Scientist: The surface this nanobody covers on the enamine deaminase RidA is mostly loops, mixing exposed hydrophobic side chains with polar groups.

The target sequence is MQRRLISSGSPFEKPIGFSRAVRVGNTIAVSGTAPIAPGGGTAYPGDLYRQTLTCIEIIKDAIEKAGGGLEDVIRTRIMLVDITRWQEAASAHGKFFGDIRPASTFVEVSRFIDADWLVEMEADCVVA

The starting nanobody is QVKLEESGGGSVQTGGSLRLTCAASGRITSNYIVGWFRQAPGKEREFVSGIFLSDGSTGYADSVKGRFTISRDNAKNTVDLQMNSLKPEDTAIYYCAAQDIRYLHQPPAESKYWGQGTQVTVSS

Predicted structure:
Amino acid sequence: MQRRLISSGSPFEKPIGFSRAVRVGNTIAVSGTAPIAPGGGTAYPGDLYRQTLTCIEIIKDAIEKAGGGLEDVIRTRIMLVDITRWQEAASAHGKFFGDIRPASTFVEVSRFIDADWLVEMEADCVVA
Amino acid sequence: QVKLEESGGGSVQTGGSLRLTCAASGRITSNYIVGWFRQAPGKEREFVSGIFLSDGSTGYADSVKGRFTISRDNAKNTVDLQMNSLKPEDTAIYYCAAQDIRYLHQPPAESKYWGQGTQVTVSS
Repeated sequence: MQRRLISSGSPFEKPIGFSRAVRVGNTIAVSGTAPIAPGGGTAYPGDLYRQTLTCIEIIKDAIEKAGGGLEDVIRTRIMLVDITRWQEAASAHGKFFGDIRPASTFVEVSRFIDADWLVEMEADCVVA
Repeated sequence: QVKLEESGGGSVQTGGSLRLTCAASGRITSNYIVGWFRQAPGKEREFVSGIFLSDGSTGYADSVKGRFTISRDNAKNTVDLQMNSLKPEDTAIYYCAAQDIRYLHQPPAESKYWGQGTQVTVSS
């Protein structure tokens, strides 16, 4: 099976050993994804719903670069700094995945690298 | 808006030494990693050495270990690469790169991580 690395654009990918996403055969893994605005910085500070939408859009773009689509997603992990707000993230998740219905985890974490991130997400795909 | 400028390149005979300097205009904070990369004609750009500005820890490609030393000068806001025992295989354009480590694997927030490069030529 060919191994295909989807680049984040960082010059430090190789020396540190990471990728935006990795595809091996029909399997795609997407790295942890924060709600990054197109011009940089955090998208929608304080707004968990829109931050979650942003994460999913960024994940979708990475999957497409690897030759898949959101319909191929079988696993999502949604990490939150405040689990009591999980319904806001779940609402955004449902907008994209209501018909796809991946195996999903919502979990609380202590903090993220940037204090403005309310959510970070991972996704795994199997392309048919 | 960090801008990077490499200097110190030139021609030298096998066994010689050169010192490259990466100067930053703009703010580079302790959250940055700074690295040197090189690209020989017809080859892909490869990592040479890096330094984490938070604690000064360093790393080197196997091909340069023991011959090259990366260091920083906080007063001058520069990162230097001392290159000793140079070989013809070290001939390349050398590039400095810098990135905020908090965003390493995220989609790029900025499109430019690189300086313009400086040529190093090692003759036989």

Colleague: All structures and binding effects here are computed predictions, not measurements. Numbering is sequential along each chain, without an antibody scheme. Substitutions are always in the nanobody, and each mutant is compared with the template, the best design so far.

Scientist: Take Gly35Tyr + Ala98Leu + Ala109Gly + Tyr113Gln. Gly35 and Ala98 graze target Phe12, Ala109 grazes target Gly39 and Gly40, and Tyr113 rests on target Pro11. Is this mutant worse than the starting template?

Colleague: Yes, it is predicted to be far worse. No reliable pose emerges. Added bulk near target Phe12 may interfere, but no single substitution can be blamed.

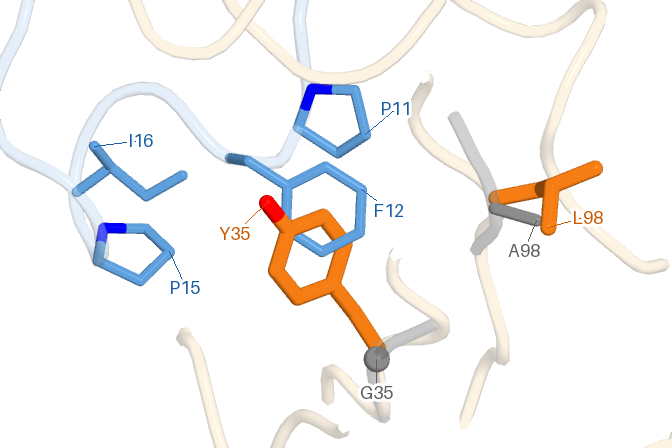
Gly35Tyr and Ala98Leu overlaid on the earlier pose near target Pro11 and Phe12, with old side chains gray, new ones orange and target residues blue. Only one of the repeated predictions is pictured each time, with dashes for its possible hydrogen bonds; the description keeps to bonds found in a majority of the models.

Scientist: Next is Ile33Val + Gly35Ser + Gln99Leu + Tyr103Ile. Ile33, Gly35 and Gln99 border target Phe12, and Gln99 hydrogen-bonds to target Ser10. Tyr103 touches target Ile36 and Trp117 and hydrogen-bonds to Asp114. Up, down or flat?

Colleague: Sharply down in the prediction, with no dependable pose. Leucine and isoleucine side chains cannot make those hydrogen bonds, which may contribute.

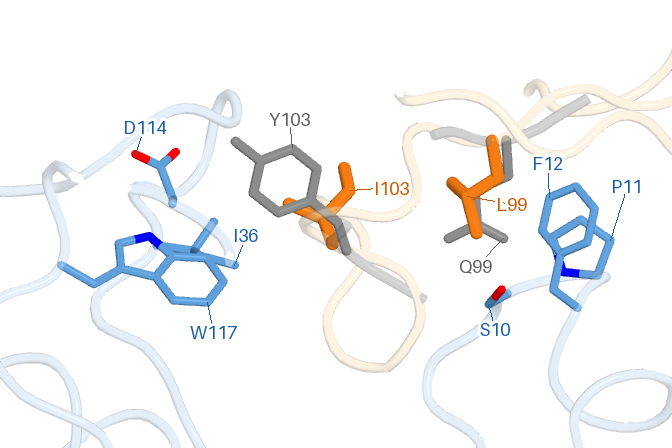
Tyr103Ile and Gln99Leu with target Ser10, Phe12, Ile36, Asp114 and Trp117.

Scientist: Where does Ile33Tyr alone stand? The isoleucine, in CDR1, lies against target Phe12.

Colleague: Behind the template, as modelled. Tyrosine keeps that contact and reaches target Ile16, but binder Ala97 loses target Pro11 and Phe12, and binder Tyr113 loses Pro11. The ring probably displaces neighbouring packing.

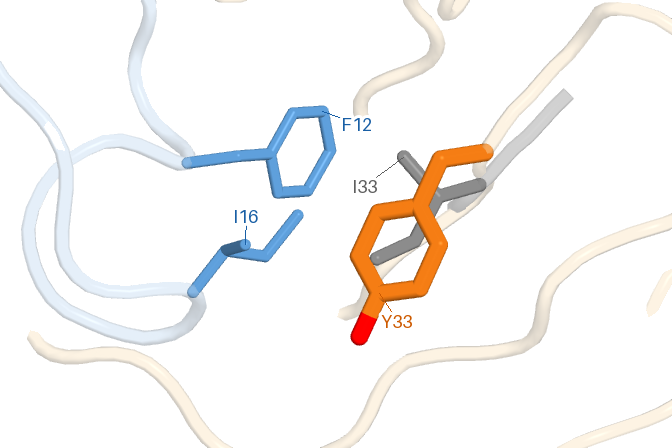
Ile33Tyr beside target Phe12 and Ile16.

Scientist: Predict the consequence of Gly35Ser + Tyr103Asp. Gly35 skims target Phe12, while Tyr103 meets target Ile36, Asp114 and Trp117.

Colleague: Probably much weaker engagement, and the pose is uncertain. Aspartate removes the ring and could repel target Asp114, though the serine may also matter.

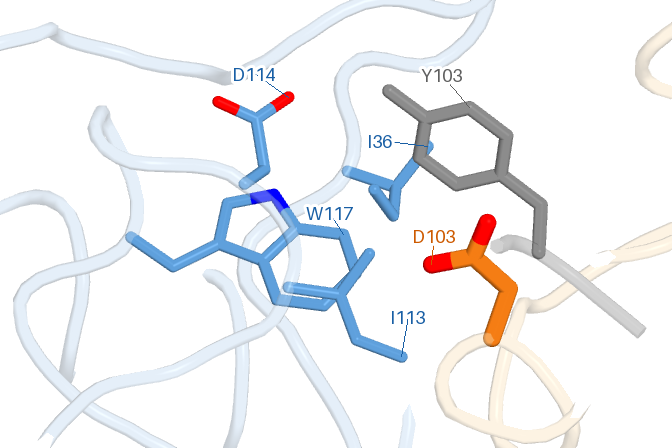
Tyr103Asp with target Ile36, Ile113, Asp114 and Trp117.

Scientist: I need a binder at least as good as the template. Does Gly35Asn + Phe52Trp + Ala98Val + Gln99Leu clear that bar? Gly35 and Ala98 brush target Phe12, Phe52 brushes target Ile16, and Gln99 contacts target Ser10 and Phe12.

Colleague: No, it is predicted to fall far short, without a trustworthy pose. Crowding around target Phe12 or losing the hydrogen bond to Ser10 could be responsible.

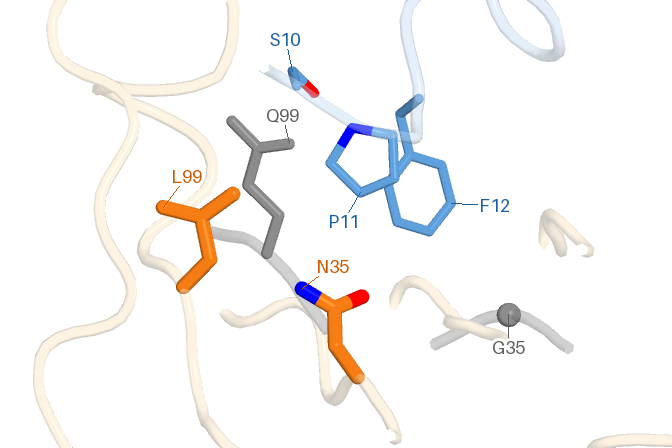
Gln99Leu and Gly35Asn near target Ser10, Pro11 and Phe12.

Scientist: Consider Ile33Trp + Val34Leu. Ile33 presses on target Phe12, which Val34 only grazes. Does this raise, lower or preserve binding?

Colleague: It lowers predicted binding greatly. Tryptophan still meets target Phe12, while leucine makes no lasting contact. CDR3 contacts shift, with binder Gln106 losing its hydrogen bond to target Gly32. Together with Ile33Tyr, this suggests aromatic rings fit poorly here.

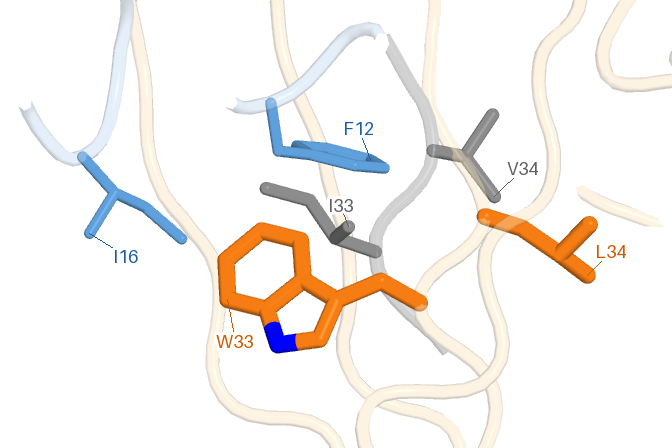
Ile33Trp and Val34Leu near target Phe12 and Ile16.

Scientist: Ala97, at the base of CDR3, sits against target Pro11 and Phe12. Is Ala97Trp worse than the template?

Colleague: Yes, it is computed to be worse. Tryptophan touches the same residues, but hydrogen bonds disappear from binder Gln99 to target Ser10, and from binder His105 and Gln106 to target Gly32. Its bulk probably nudges CDR3 out of place.

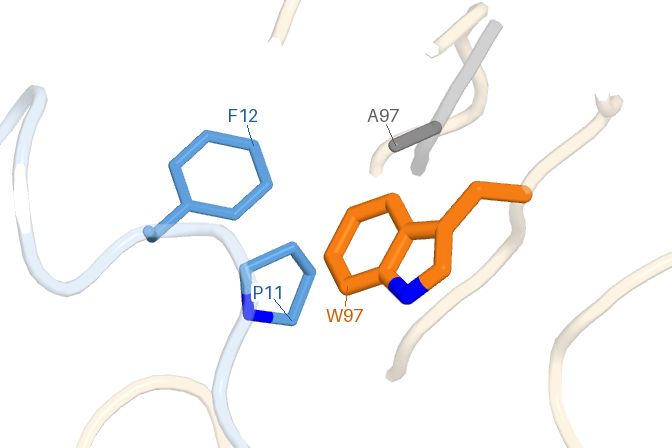
Ala97Trp against target Pro11 and Phe12.

Scientist: Ser57, in CDR2, has no persistent target contact. Up, down or flat for Ser57Tyr?

Colleague: Up in the prediction, so this becomes the template. Tyrosine makes no lasting contact either. Elsewhere, binder Arg102 takes over target Trp117 from Tyr103, which now hydrogen-bonds to the target's Gly41 backbone, and binder Pro107 trades target Ile58 for Ser8. The contacts don't explain how Tyr57 helps.

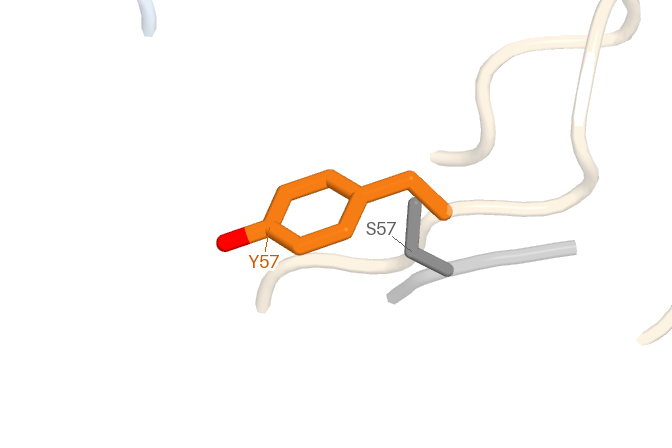
Ser57Tyr, with no target residue close enough to draw.

Scientist: Where does Thr29Ser + Pro107Ser stand? Thr29 has no regular target contact, and Pro107 leans on target Ser8.

Colleague: Ahead in the modelling, and both substitutions join the template. Ser29 remains out of contact. Ser107 forms a backbone-to-backbone hydrogen bond with target Ser8 and touches Gly9 and Ser10, while binder Lys112 hydrogen-bonds to target Gly9. Replacing proline frees a backbone NH and loosens the loop, which may help, though neither substitution is isolated.

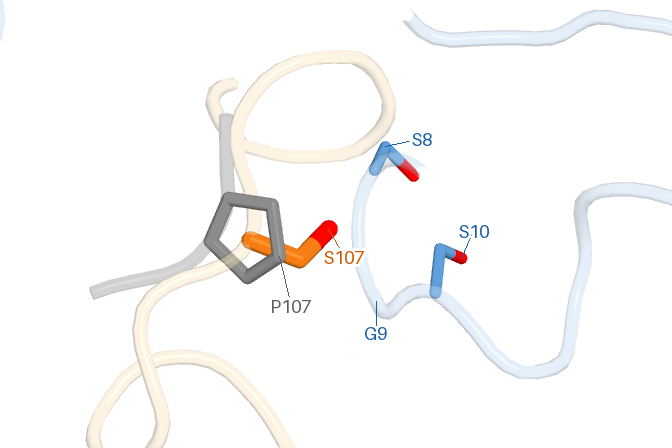
Pro107Ser beside target Ser8, Gly9 and Ser10.

Scientist: Predict the consequence of Ile33Val + Tyr103Val + Ser107Pro + Pro108Lys. Ile33 touches target Phe12, Tyr103 meets target Ile36, Gly40 and Gly41, Ser107 pairs with target Ser8, and Pro108 skims target Gly40.

Colleague: Probably much weaker engagement. Val33 keeps target Phe12, Val103 keeps only target Ile36, and Lys108 finds no stable partner. Pro107 returns to target Arg20 and Ile58. Losing the hydrogen bonds to target Ser8 and Gly41 plausibly contributes.

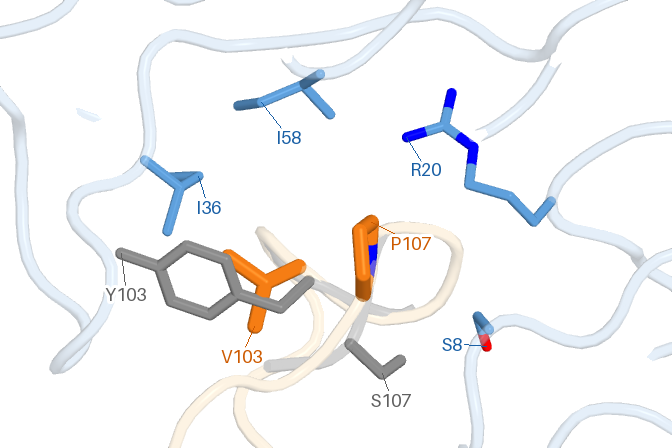
Ser107Pro and Tyr103Val, with the old binder overlaid on the new pose, near target Ser8, Arg20, Ile36 and Ile58.

Scientist: Gln99 hydrogen-bonds to target Ser10 and lies against Phe12. Does Gln99Glu at least equal the template?

Colleague: Yes, it is predicted to roughly match it, so the template keeps glutamine. Glutamate retains both interactions, probably because it has a similar shape and also accepts hydrogen bonds.

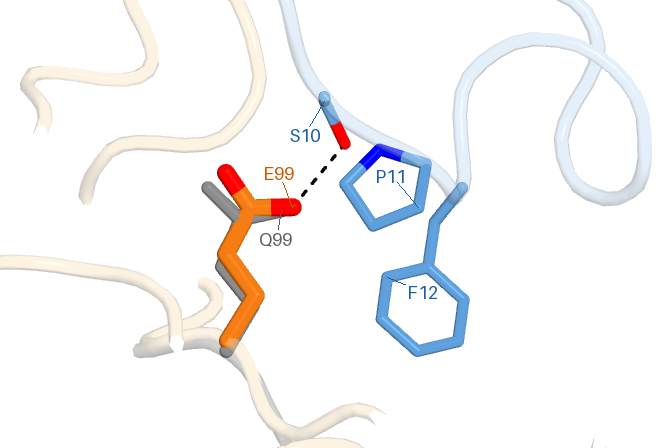
Gln99Glu with target Ser10, Pro11 and Phe12.

Scientist: Consider Ser107Thr, where serine pairs with the target's Ser8 backbone and touches Gly9 and Ser10. Does it raise, lower or preserve binding?

Colleague: It preserves predicted binding, and serine stays. Threonine makes the same contacts, so there seems to be room for its methyl group.

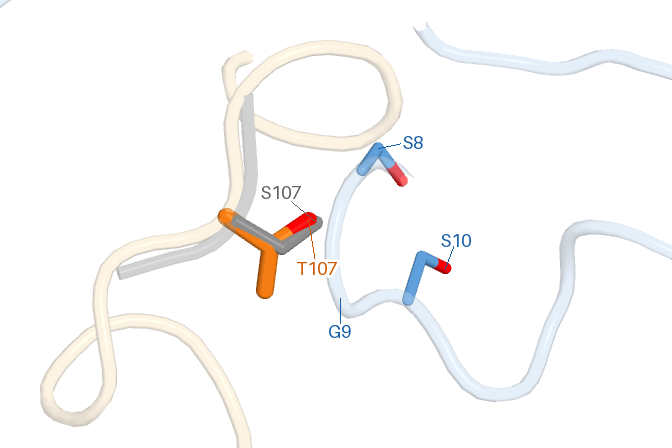
Ser107Thr beside target Ser8, Gly9 and Ser10.

Scientist: Now Val34Phe + Ser54Arg + Gln106Tyr + Lys112Tyr. Val34 grazes target Phe12, and Ser54 has no lasting contact. Gln106 touches target Thr33 and Ile36 and hydrogen-bonds to Ala34, while Lys112 hydrogen-bonds to target Gly9. Is this mutant worse?

Colleague: No, it is predicted to be better, and becomes the template. Phe34 and Arg54 remain peripheral. Tyr106 lies against target Ile36 and Ile58, Tyr112 covers target Gly9 and Pro11, and binder His105 gains a backbone hydrogen bond to target Arg20. Aromatic packing may outweigh the lost hydrogen bonds, but the credit belongs to the set.

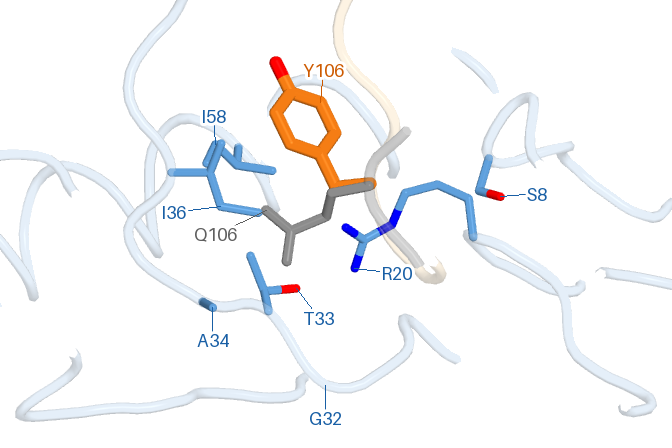
Gln106Tyr among target Arg20, Thr33, Ala34, Ile36 and Ile58.

Scientist: Up, down or flat for Ala97Phe + Gln99Leu + Tyr103Leu + Tyr112Gln? Ala97 and Tyr112 touch target Pro11, Gln99 hydrogen-bonds to target Ser10, and Tyr103 to target Gly41.

Colleague: Far down, as computed, with no credible pose. Bulk at binder position 97 may hurt, as with tryptophan, and the leucine side chains cannot hydrogen-bond. These effects cannot be separated.

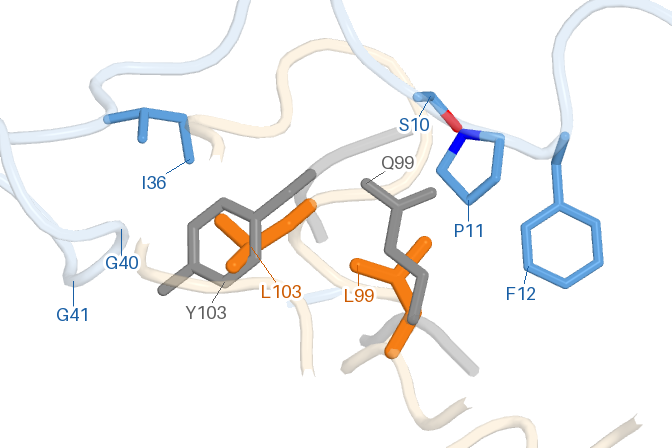
Gln99Leu and Tyr103Leu with target Ser10, Phe12, Ile36 and Gly41.

Scientist: Where does Ser107Arg stand? In this template, serine hydrogen-bonds to the target's Ser8 backbone and touches Gly9.

Colleague: Behind, by prediction. Arginine only brushes target Ser8, that hydrogen bonding is gone, and binder Leu104 loses target Phe12. A long, charged side chain probably fits poorly against this loop.

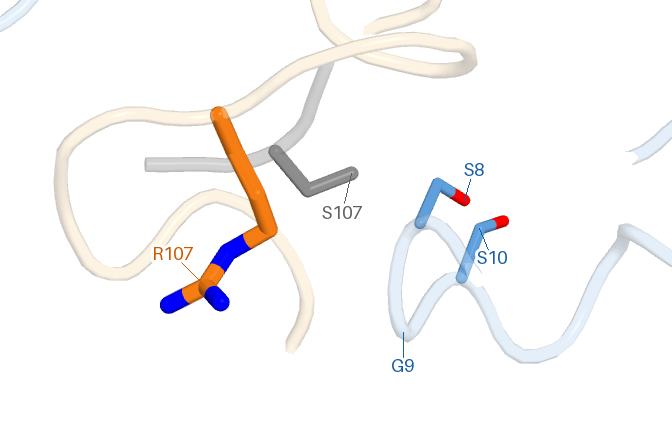
Ser107Arg near target Ser8, Gly9 and Ser10.

Scientist: Predict the consequence of Arg102Asn + Tyr106Val. Arg102 forms a salt bridge with target Asp114 and touches Ile113 and Trp117. Tyr106 contacts target Ile36 and Ile58.

Colleague: Probably much weaker engagement. Both replacements keep the hydrophobic partners, but the salt bridge goes, as do backbone hydrogen bonds from binder His105 and Ser107. The lost charge, the smaller side chain at 106, or both could be responsible.

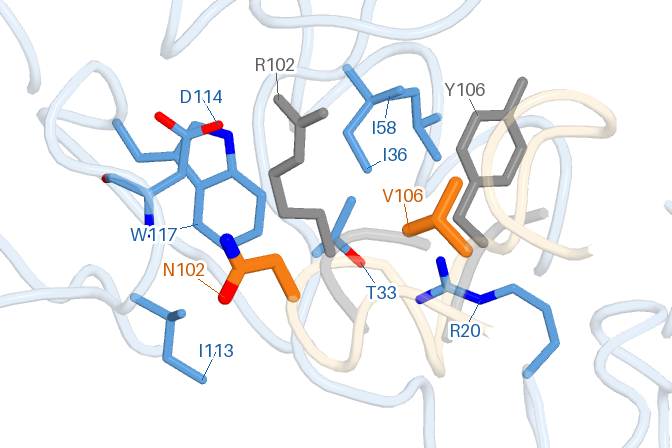
Arg102Asn and Tyr106Val with target Ile36, Ile58, Ile113, Asp114 and Trp117.

Scientist: Does Ile101Met + Ser107Gly meet the template's standard? Ile101 rests on target Ile113, and Ser107 contacts target Ser8 and Gly9.

Colleague: Yes, it is expected to roughly match it, and the template is unchanged. Met101 only skims target Ile113, and Gly107 leaves target Ser8 and grazes Ile36. Binder His105 shifts its hydrogen bonding from target Arg20 to Gly32. The Ser8 pairing therefore seems dispensable, and a small non-proline residue may be what matters at 107.

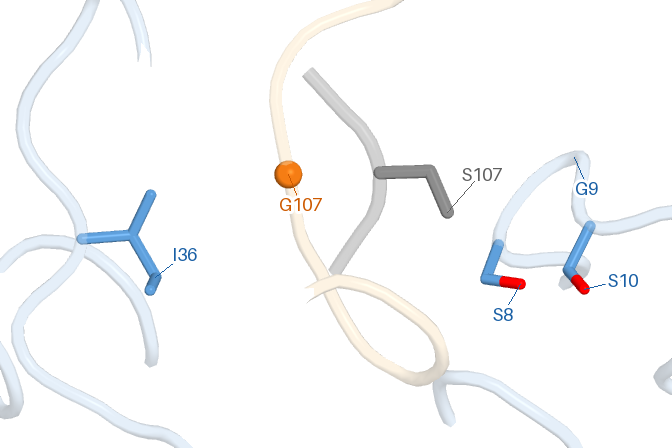
Ser107Gly with target Ser8, Gly9, Ser10 and Ile36.

Scientist: Consider Phe34Val + Ala97Met + Tyr106Met + Tyr112Glu. Phe34 brushes target Phe12, Ala97 touches target Pro11, Tyr106 meets target Ile36 and Ile58, and Tyr112 covers target Gly9 and Pro11. Does this raise, lower or preserve binding?

Colleague: It lowers predicted binding substantially. Val34 and Met106 keep the same partners, Met97 adds target Phe12, and Glu112 loses target Gly9. Binder Leu104 also loses target Ile16. Removing the rings or enlarging position 97 may loosen the fit, but the contacts don't settle which.

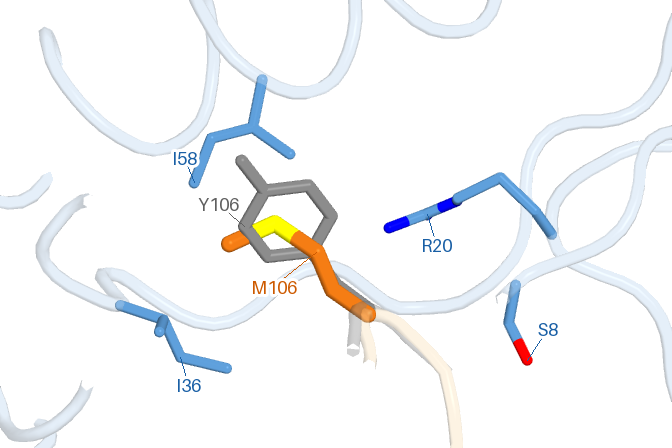
Tyr106Met near target Ser8, Arg20, Ile36 and Ile58.

Scientist: Which design is best overall?

Colleague: The one carrying Thr29Ser + Val34Phe + Ser54Arg + Ser57Tyr + Gln106Tyr + Pro107Ser + Lys112Tyr. It is predicted to bind far better than the starting nanobody, with a confidently modelled interface.

Its sequence is QVKLEESGGGSVQTGGSLRLTCAASGRISSNYIFGWFRQAPGKEREFVSGIFLRDGYTGYADSVKGRFTISRDNAKNTVDLQMNSLKPEDTAIYYCAAQDIRYLHYSPAESYYWGQGTQVTVSS

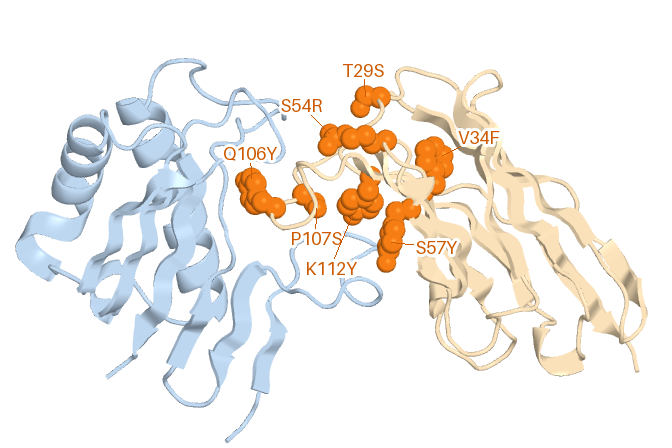
The whole final complex, with the target pale blue, the binder pale orange and side chains that differ from the start as orange spheres.

Scientist: So what does this target want from a binder?

Colleague: The predictions favor a close hydrophobic fit over the target's Pro11, Phe12, Pro15, Ile16 and Phe18. Binder Ile33, Ala97 and Leu104 supply it, with framework Phe37, Phe47 and Trp114, though Leu104 and those framework residues are never varied.

Around that patch, they favor glutamine or glutamate at binder position 99 for target Ser10, and a small residue at 107, whether serine, threonine or apparently glycine. They also favor Arg102 opposite target Asp114, Tyr103 and Tyr106 around target Ile36, and Tyr112 over target Pro11, although that evidence comes from combined substitutions. Tyr57 helps without touching the target.

The predictions argue against aromatic rings at binder positions 33 and 97 and arginine at 107. With less certainty, they also disfavor proline at 107, leucine at 99, and replacing Gly35 or Tyr103.